Researcher: The target is elongation factor 1-beta from Thermoprotei: MAQVAVVVKILPEDVETPLNELKARIEQSLPQGYQVKASDEEPIAFGLKALRLLITMPEETEGGTEPLENLLTSIPGISQVEVEAVYRLP

The starting antibody Fv, numbered sequentially along each chain, is: VH: QITLKESGPTLVKPTQTLTLTCTVSGFSLTNYSVNWIRQPPGKALEWLGVIILLDFLAYNAAFMSRLTITKDNSKNQVVLTMNNMDPVDTATYYCARPSSRPYSMTIEYWGQGTLVTVSS VL: DIQMTQSPSSLSASVGDRVTITCKASQDILKYVAWYQQKPGKAPKLLIYDASSRLTGVPDRFSGSGYGTDFTFTISSLQPEDIATYFCQQAYDARSTFGQGTKLEIK

Modeller: All structures and binding outcomes here come from computed models of the complex, not from measurements.

Researcher: The first candidate is light-chain A94I. The alanine shares a backbone hydrogen bond with target R88. What happens?

Modeller: It comes out ahead in the prediction and becomes the incumbent, the design that further edits build on. Isoleucine keeps the bond and reaches target Y87 and L89, probably burying more hydrophobic surface, although light-chain D93 loses target P90.

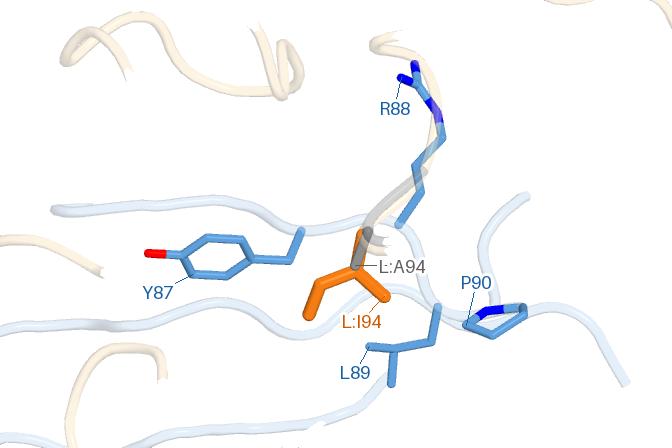
Light-chain A94I beside target Y87, R88, L89 and P90, with the old side chain gray, the new orange and the target blue. Dashes in these pictures mark polar contacts in a single prediction; the text follows the consensus of the predictions, so the two can differ.

Researcher: And heavy-chain Y32A, where the tyrosine has no lasting target contact?

Modeller: The prediction is level, so the incumbent stays. Alanine makes no lasting contact either, suggesting the ring contributes little.

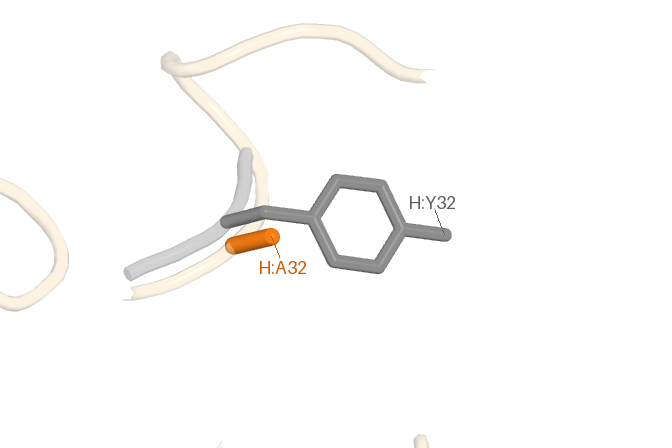
Heavy-chain Y32A, with no target residue near enough to draw.

Researcher: Heavy-chain I52 rests against target L54 and Y87. How does I52L fare?

Modeller: About even, and it is not kept. Leucine holds only target Y87, and light-chain I94 loses target L89, apparently at little cost.

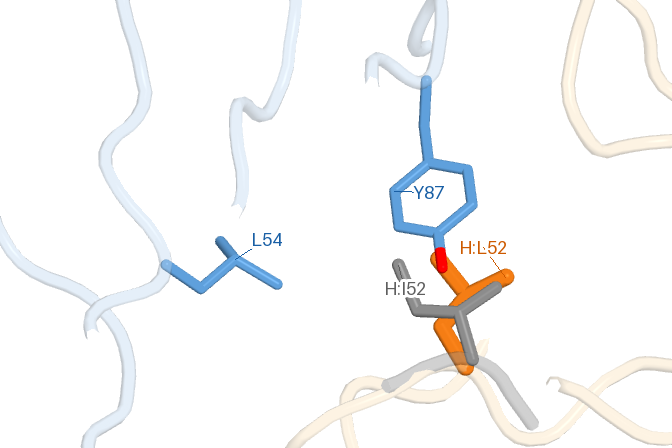
Heavy-chain I52L with target L54 and Y87.

Researcher: Heavy-chain L54 nestles among target A38, S39, D40, R52, L53 and L54. What about L54Y?

Modeller: It falls far behind in the prediction. Tyrosine only grazes target D40, and neighbouring heavy-chain L53 trades target V7 for A38 and L54. The ring seems too bulky for the site.

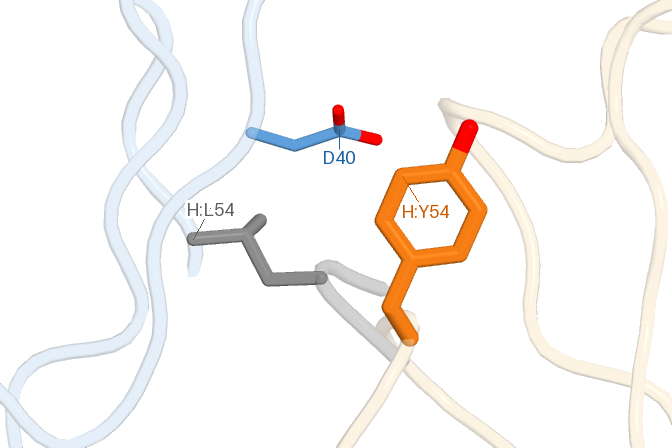
Heavy-chain L54Y near target D40, with the old binder laid onto the new pose.

Researcher: Next come heavy-chain I52L and A58D with light-chain D93N. The isoleucine touches target L54 and Y87, the alanine nothing consistently, and the aspartate target R88.

Modeller: This candidate comes out ahead, and all three edits enter the incumbent. Heavy-chain L52 contacts target Y87, heavy-chain D58 brushes target P90, and light-chain N93 stays against target R88. I52L alone is level, which points toward the other edits or the combination, but the contacts leave the gain unexplained.

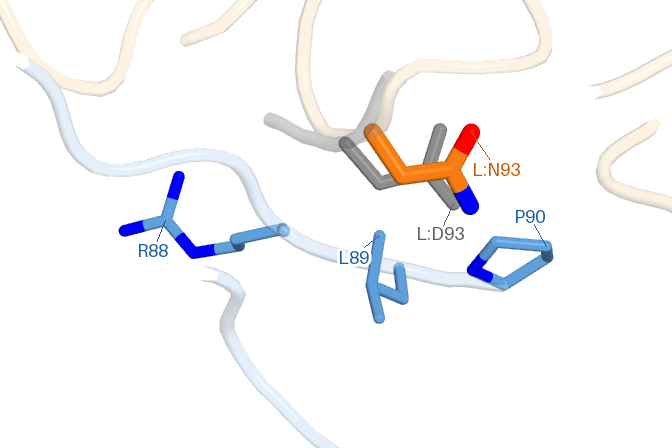
Light-chain D93N with target R88, L89 and P90.

Researcher: What about heavy-chain L52G with light-chain L30S and L55F? These leucines respectively contact target Y87, graze target R88 and lack a regular partner.

Modeller: Neither ahead nor behind, so nothing carries forward. Glycine skims target Y87, and neither new light-chain residue engages. Heavy-chain L53 and F56 pick up contacts with target Y87, perhaps compensating.

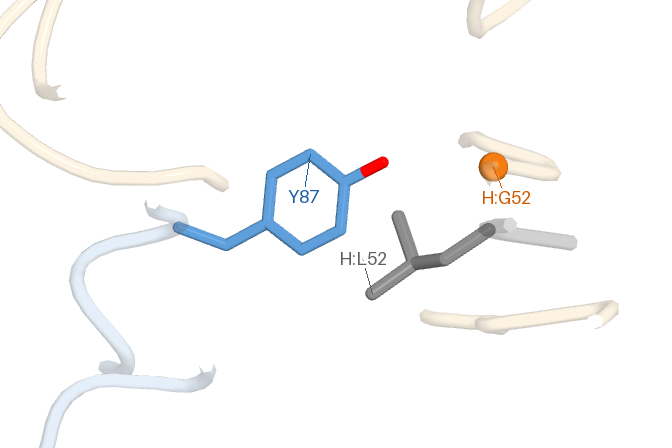
Heavy-chain L52G with target Y87.

Researcher: And heavy-chain L52W with F56D? The leucine meets target Y87, the phenylalanine target K37 and L54.

Modeller: The prediction puts the pair far behind. Tryptophan touches target L54 and Y87, and aspartate forms a salt bridge with target K37, but the pose shifts. Either the added bulk or a charge beside hydrophobic surface could be responsible.

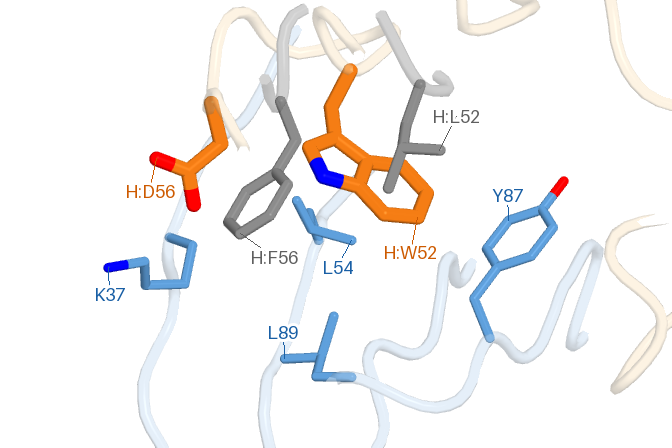
Heavy-chain F56D and L52W with target K37, L54, Y87 and L89.

Researcher: Heavy-chain N31 grazes target R52, and heavy-chain L53 leans on target V7. What do N31Y and L53I do?

Modeller: They draw level with the incumbent, which stays. Tyrosine hydrogen-bonds to target E42, and isoleucine touches target V7 and Y87. Why the added contacts bring no advantage is unclear.

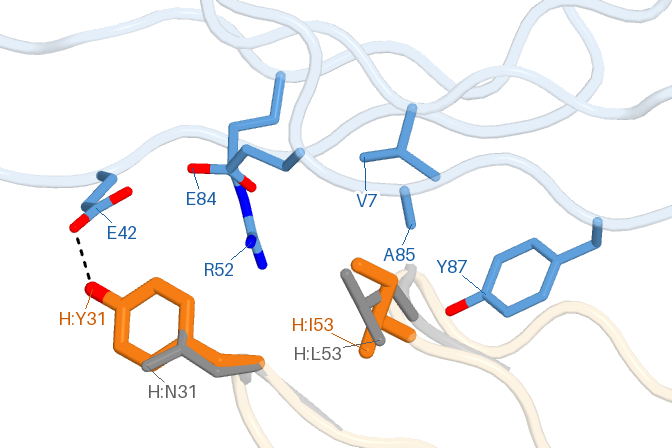
Heavy-chain L53I and N31Y with target residues including V7, E42, R52 and Y87.

Researcher: How about heavy-chain F56S and P102I? The phenylalanine lies against target K37 and L54, while the proline has no persistent contact.

Modeller: Together they come out ahead and join the incumbent. Serine only brushes target L54, but isoleucine settles on target A85 and V86, and heavy-chain R101 gains contacts with target E84 and A85. A closer fit along this strand plausibly outweighs contacts lost at target Y87, R88 and L89, though neither edit can be credited alone.

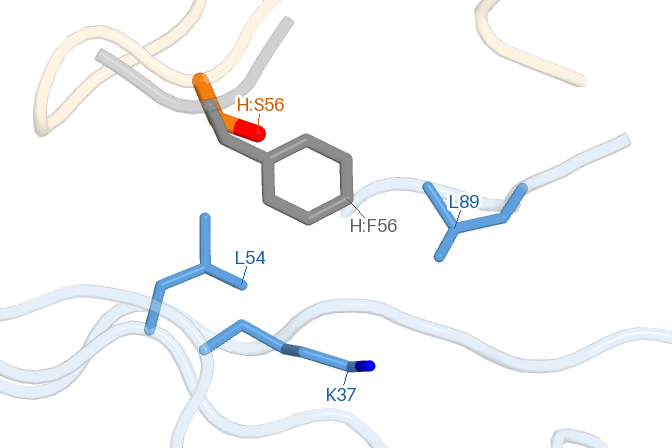
Heavy-chain F56S with target K37, L54 and L89.

Researcher: Now heavy-chain S33T with light-chain Y32R and Y92A. The serine grazes target Y87, both tyrosines flank target R88, and light-chain Y92 hydrogen-bonds to target E59.

Modeller: That candidate lands far behind. Threonine contacts target Y87, and the alanine backbone bonds to target R88. Arginine forms a salt bridge with target E59 but sits near the positive target R88. Losing both rings, charge repulsion, or both may explain the drop.

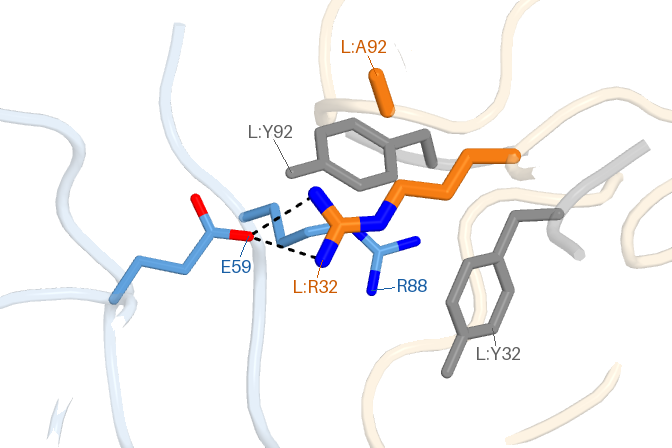
Light-chain Y32R and Y92A with target E59 and R88.

Researcher: What of heavy-chain R101K with light-chain Y92R? The old arginine engages target E84, A85 and V86, and the tyrosine target E59 and R88.

Modeller: The prediction is essentially unchanged, and neither is kept. Lysine loses target E84 but retains A85 and the backbone bond to V86. The new arginine pairs with target E59, and added hydrogen bonds to target R88 may offset the like charge nearby.

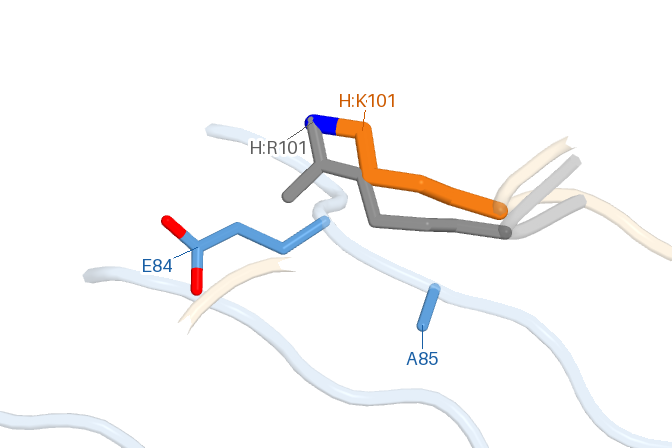
Heavy-chain R101K with target E84 and A85.

Researcher: And heavy-chain L54H, replacing the leucine lodged against target A38 to D40 and R52 to L54?

Modeller: It trails the incumbent by a wide margin. Histidine contacts target V7, S39, D40 and R52, even bonding to the R52 backbone, but loses target A38, L53 and L54. A flat, polar ring probably fills this site less well than leucine.

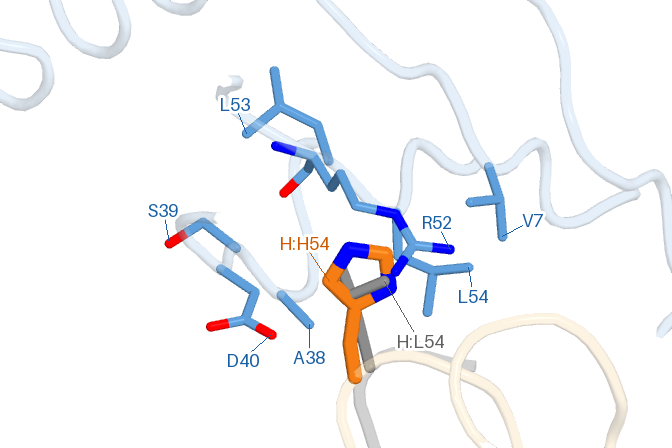
Heavy-chain L54H with target V7, A38 to D40 and R52 to L54.

Researcher: Consider heavy-chain Y103E and light-chain Y32F. Both tyrosines touch target R88, and the heavy-chain one also rests on target V86 and pairs with its backbone.

Modeller: They come out even, leaving the incumbent in place. Glutamate keeps the backbone pairing and forms a salt bridge with target R88, perhaps replacing what the ring provides. Phenylalanine still meets target R88, so that hydroxyl looks dispensable.

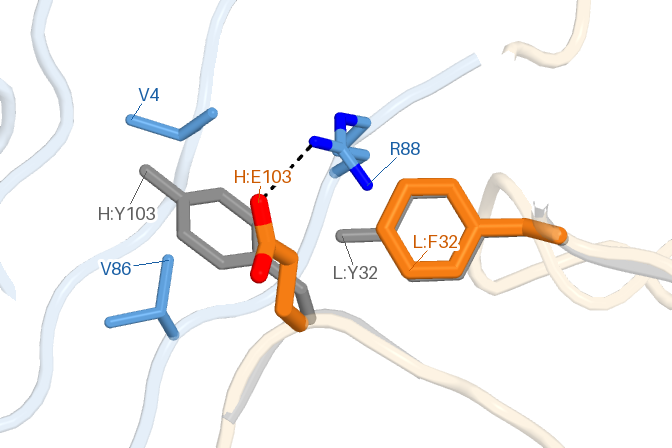
Heavy-chain Y103E and light-chain Y32F with target V4, V86 and R88.

Researcher: What if heavy-chain Y103S replaces that same tyrosine on target V86 and R88?

Modeller: It comes out behind. Serine makes only glancing contact with target V86, and both it and heavy-chain R101 lose their backbone bonds there, although R101 gains a salt bridge to target E84. The loop may need a longer side chain reaching target R88 to hold it.

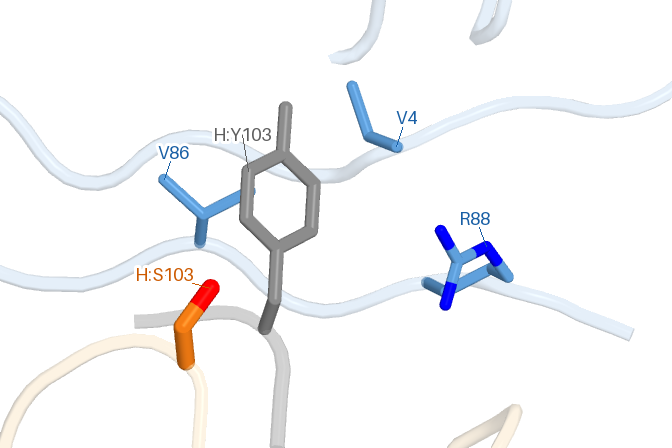
Heavy-chain Y103S with target V4, V86 and R88.

Researcher: How does heavy-chain L54R do, where leucine spans target A38 to D40 and R52 to L54?

Modeller: Far behind. The prediction cannot place the antibody reliably, so there are no contacts to interpret. A long, charged side chain presumably fits poorly, even with target D40 nearby.

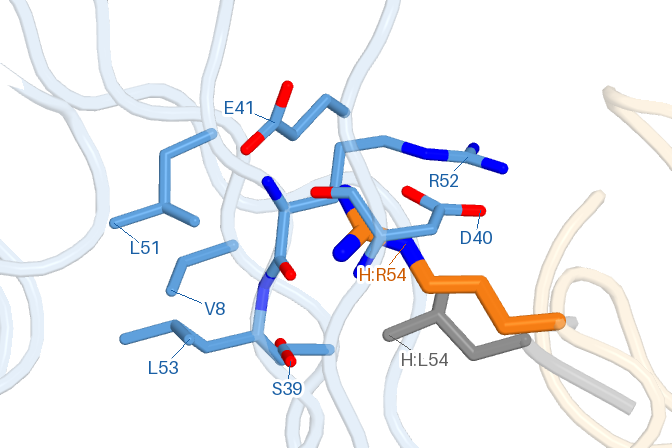
Heavy-chain L54R laid onto the earlier design's pose, near target residues including S39, D40, R52 and L53.

Researcher: And heavy-chain L54K with R101P? The leucine occupies that same site, and the arginine runs along target E84, A85 and V86.

Modeller: This pair also finishes far behind, with no trustworthy binding arrangement. Lysine brings charge to the leucine's site, and proline lacks the amide hydrogen used in strand pairing. Either could do the damage.

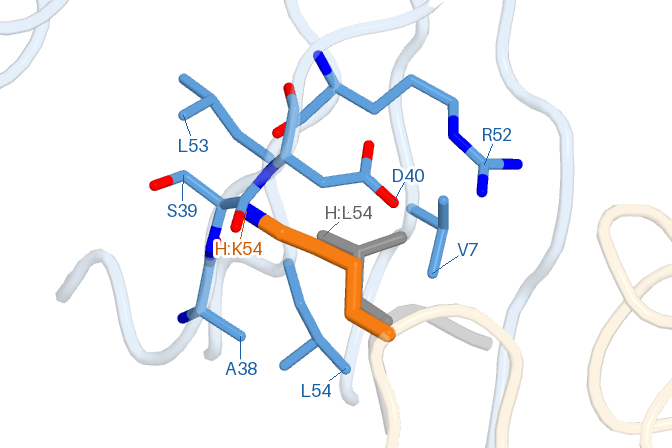
Heavy-chain L54K laid onto the earlier design's pose, near target V7, A38 to D40 and R52 to L54.

Researcher: What about heavy-chain S33A with light-chain L30S and K31Y? The serine skims target Y87, the leucine skims target R88, and the lysine has no lasting contact.

Modeller: The prediction is level, and the incumbent holds. Alanine still grazes target Y87, and neither new light-chain residue engages, suggesting these positions are peripheral.

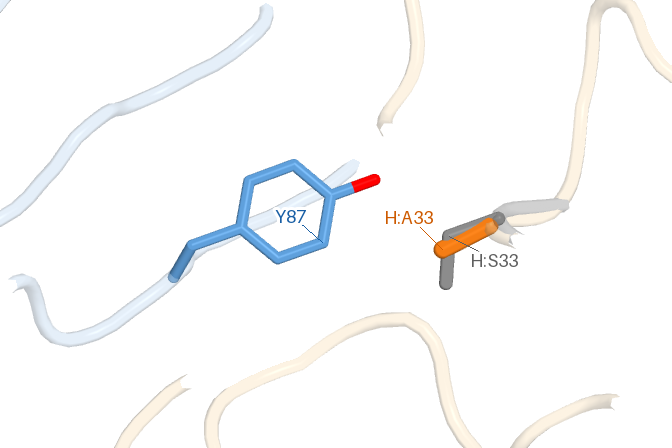
Heavy-chain S33A with target Y87.

Researcher: Which design is best overall?

Modeller: The one carrying heavy-chain I52L, F56S, A58D and P102I with light-chain D93N and A94I. It comes out far ahead of the start, with a confidently predicted interface: VH: QITLKESGPTLVKPTQTLTLTCTVSGFSLTNYSVNWIRQPPGKALEWLGVILLLDSLDYNAAFMSRLTITKDNSKNQVVLTMNNMDPVDTATYYCARPSSRIYSMTIEYWGQGTLVTVSS VL: DIQMTQSPSSLSASVGDRVTITCKASQDILKYVAWYQQKPGKAPKLLIYDASSRLTGVPDRFSGSGYGTDFTFTISSLQPEDIATYFCQQAYNIRSTFGQGTKLEIK

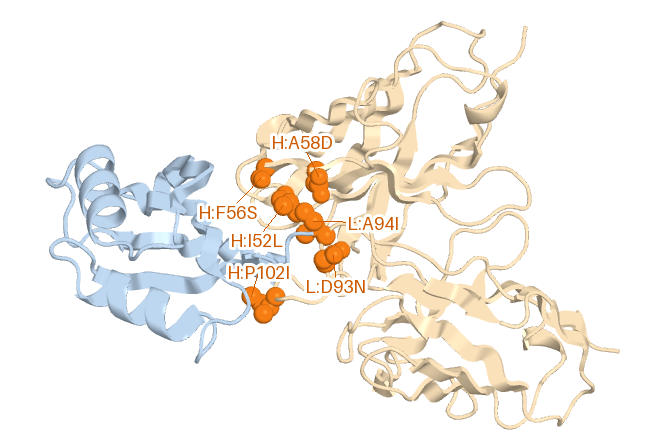
The whole final complex, with the target pale blue, the binder pale orange and side chains that differ from the start as orange spheres.

Researcher: What does this target want from a binder?

Modeller: Above all, the predictions favor leucine at heavy-chain 54, seated against target A38 to D40 and R52 to L54. They also favor heavy-chain 101 and 103 pairing with the backbone of target V86, with hydrophobic isoleucine at heavy-chain 102, at least alongside serine at 56. Heavy-chain 103 suits a side chain that reaches target R88, such as tyrosine or glutamate. Light-chain 94 prefers isoleucine to alanine beside target Y87 and P90. Light-chain 32 suits an aromatic ring against target R88, and light-chain 92 a partner for target E59.

The predictions argue against rings or positive charges at heavy-chain 54, serine at heavy-chain 103, tryptophan at heavy-chain 52 combined with aspartate at 56, and probably against removing both light-chain rings around target R88.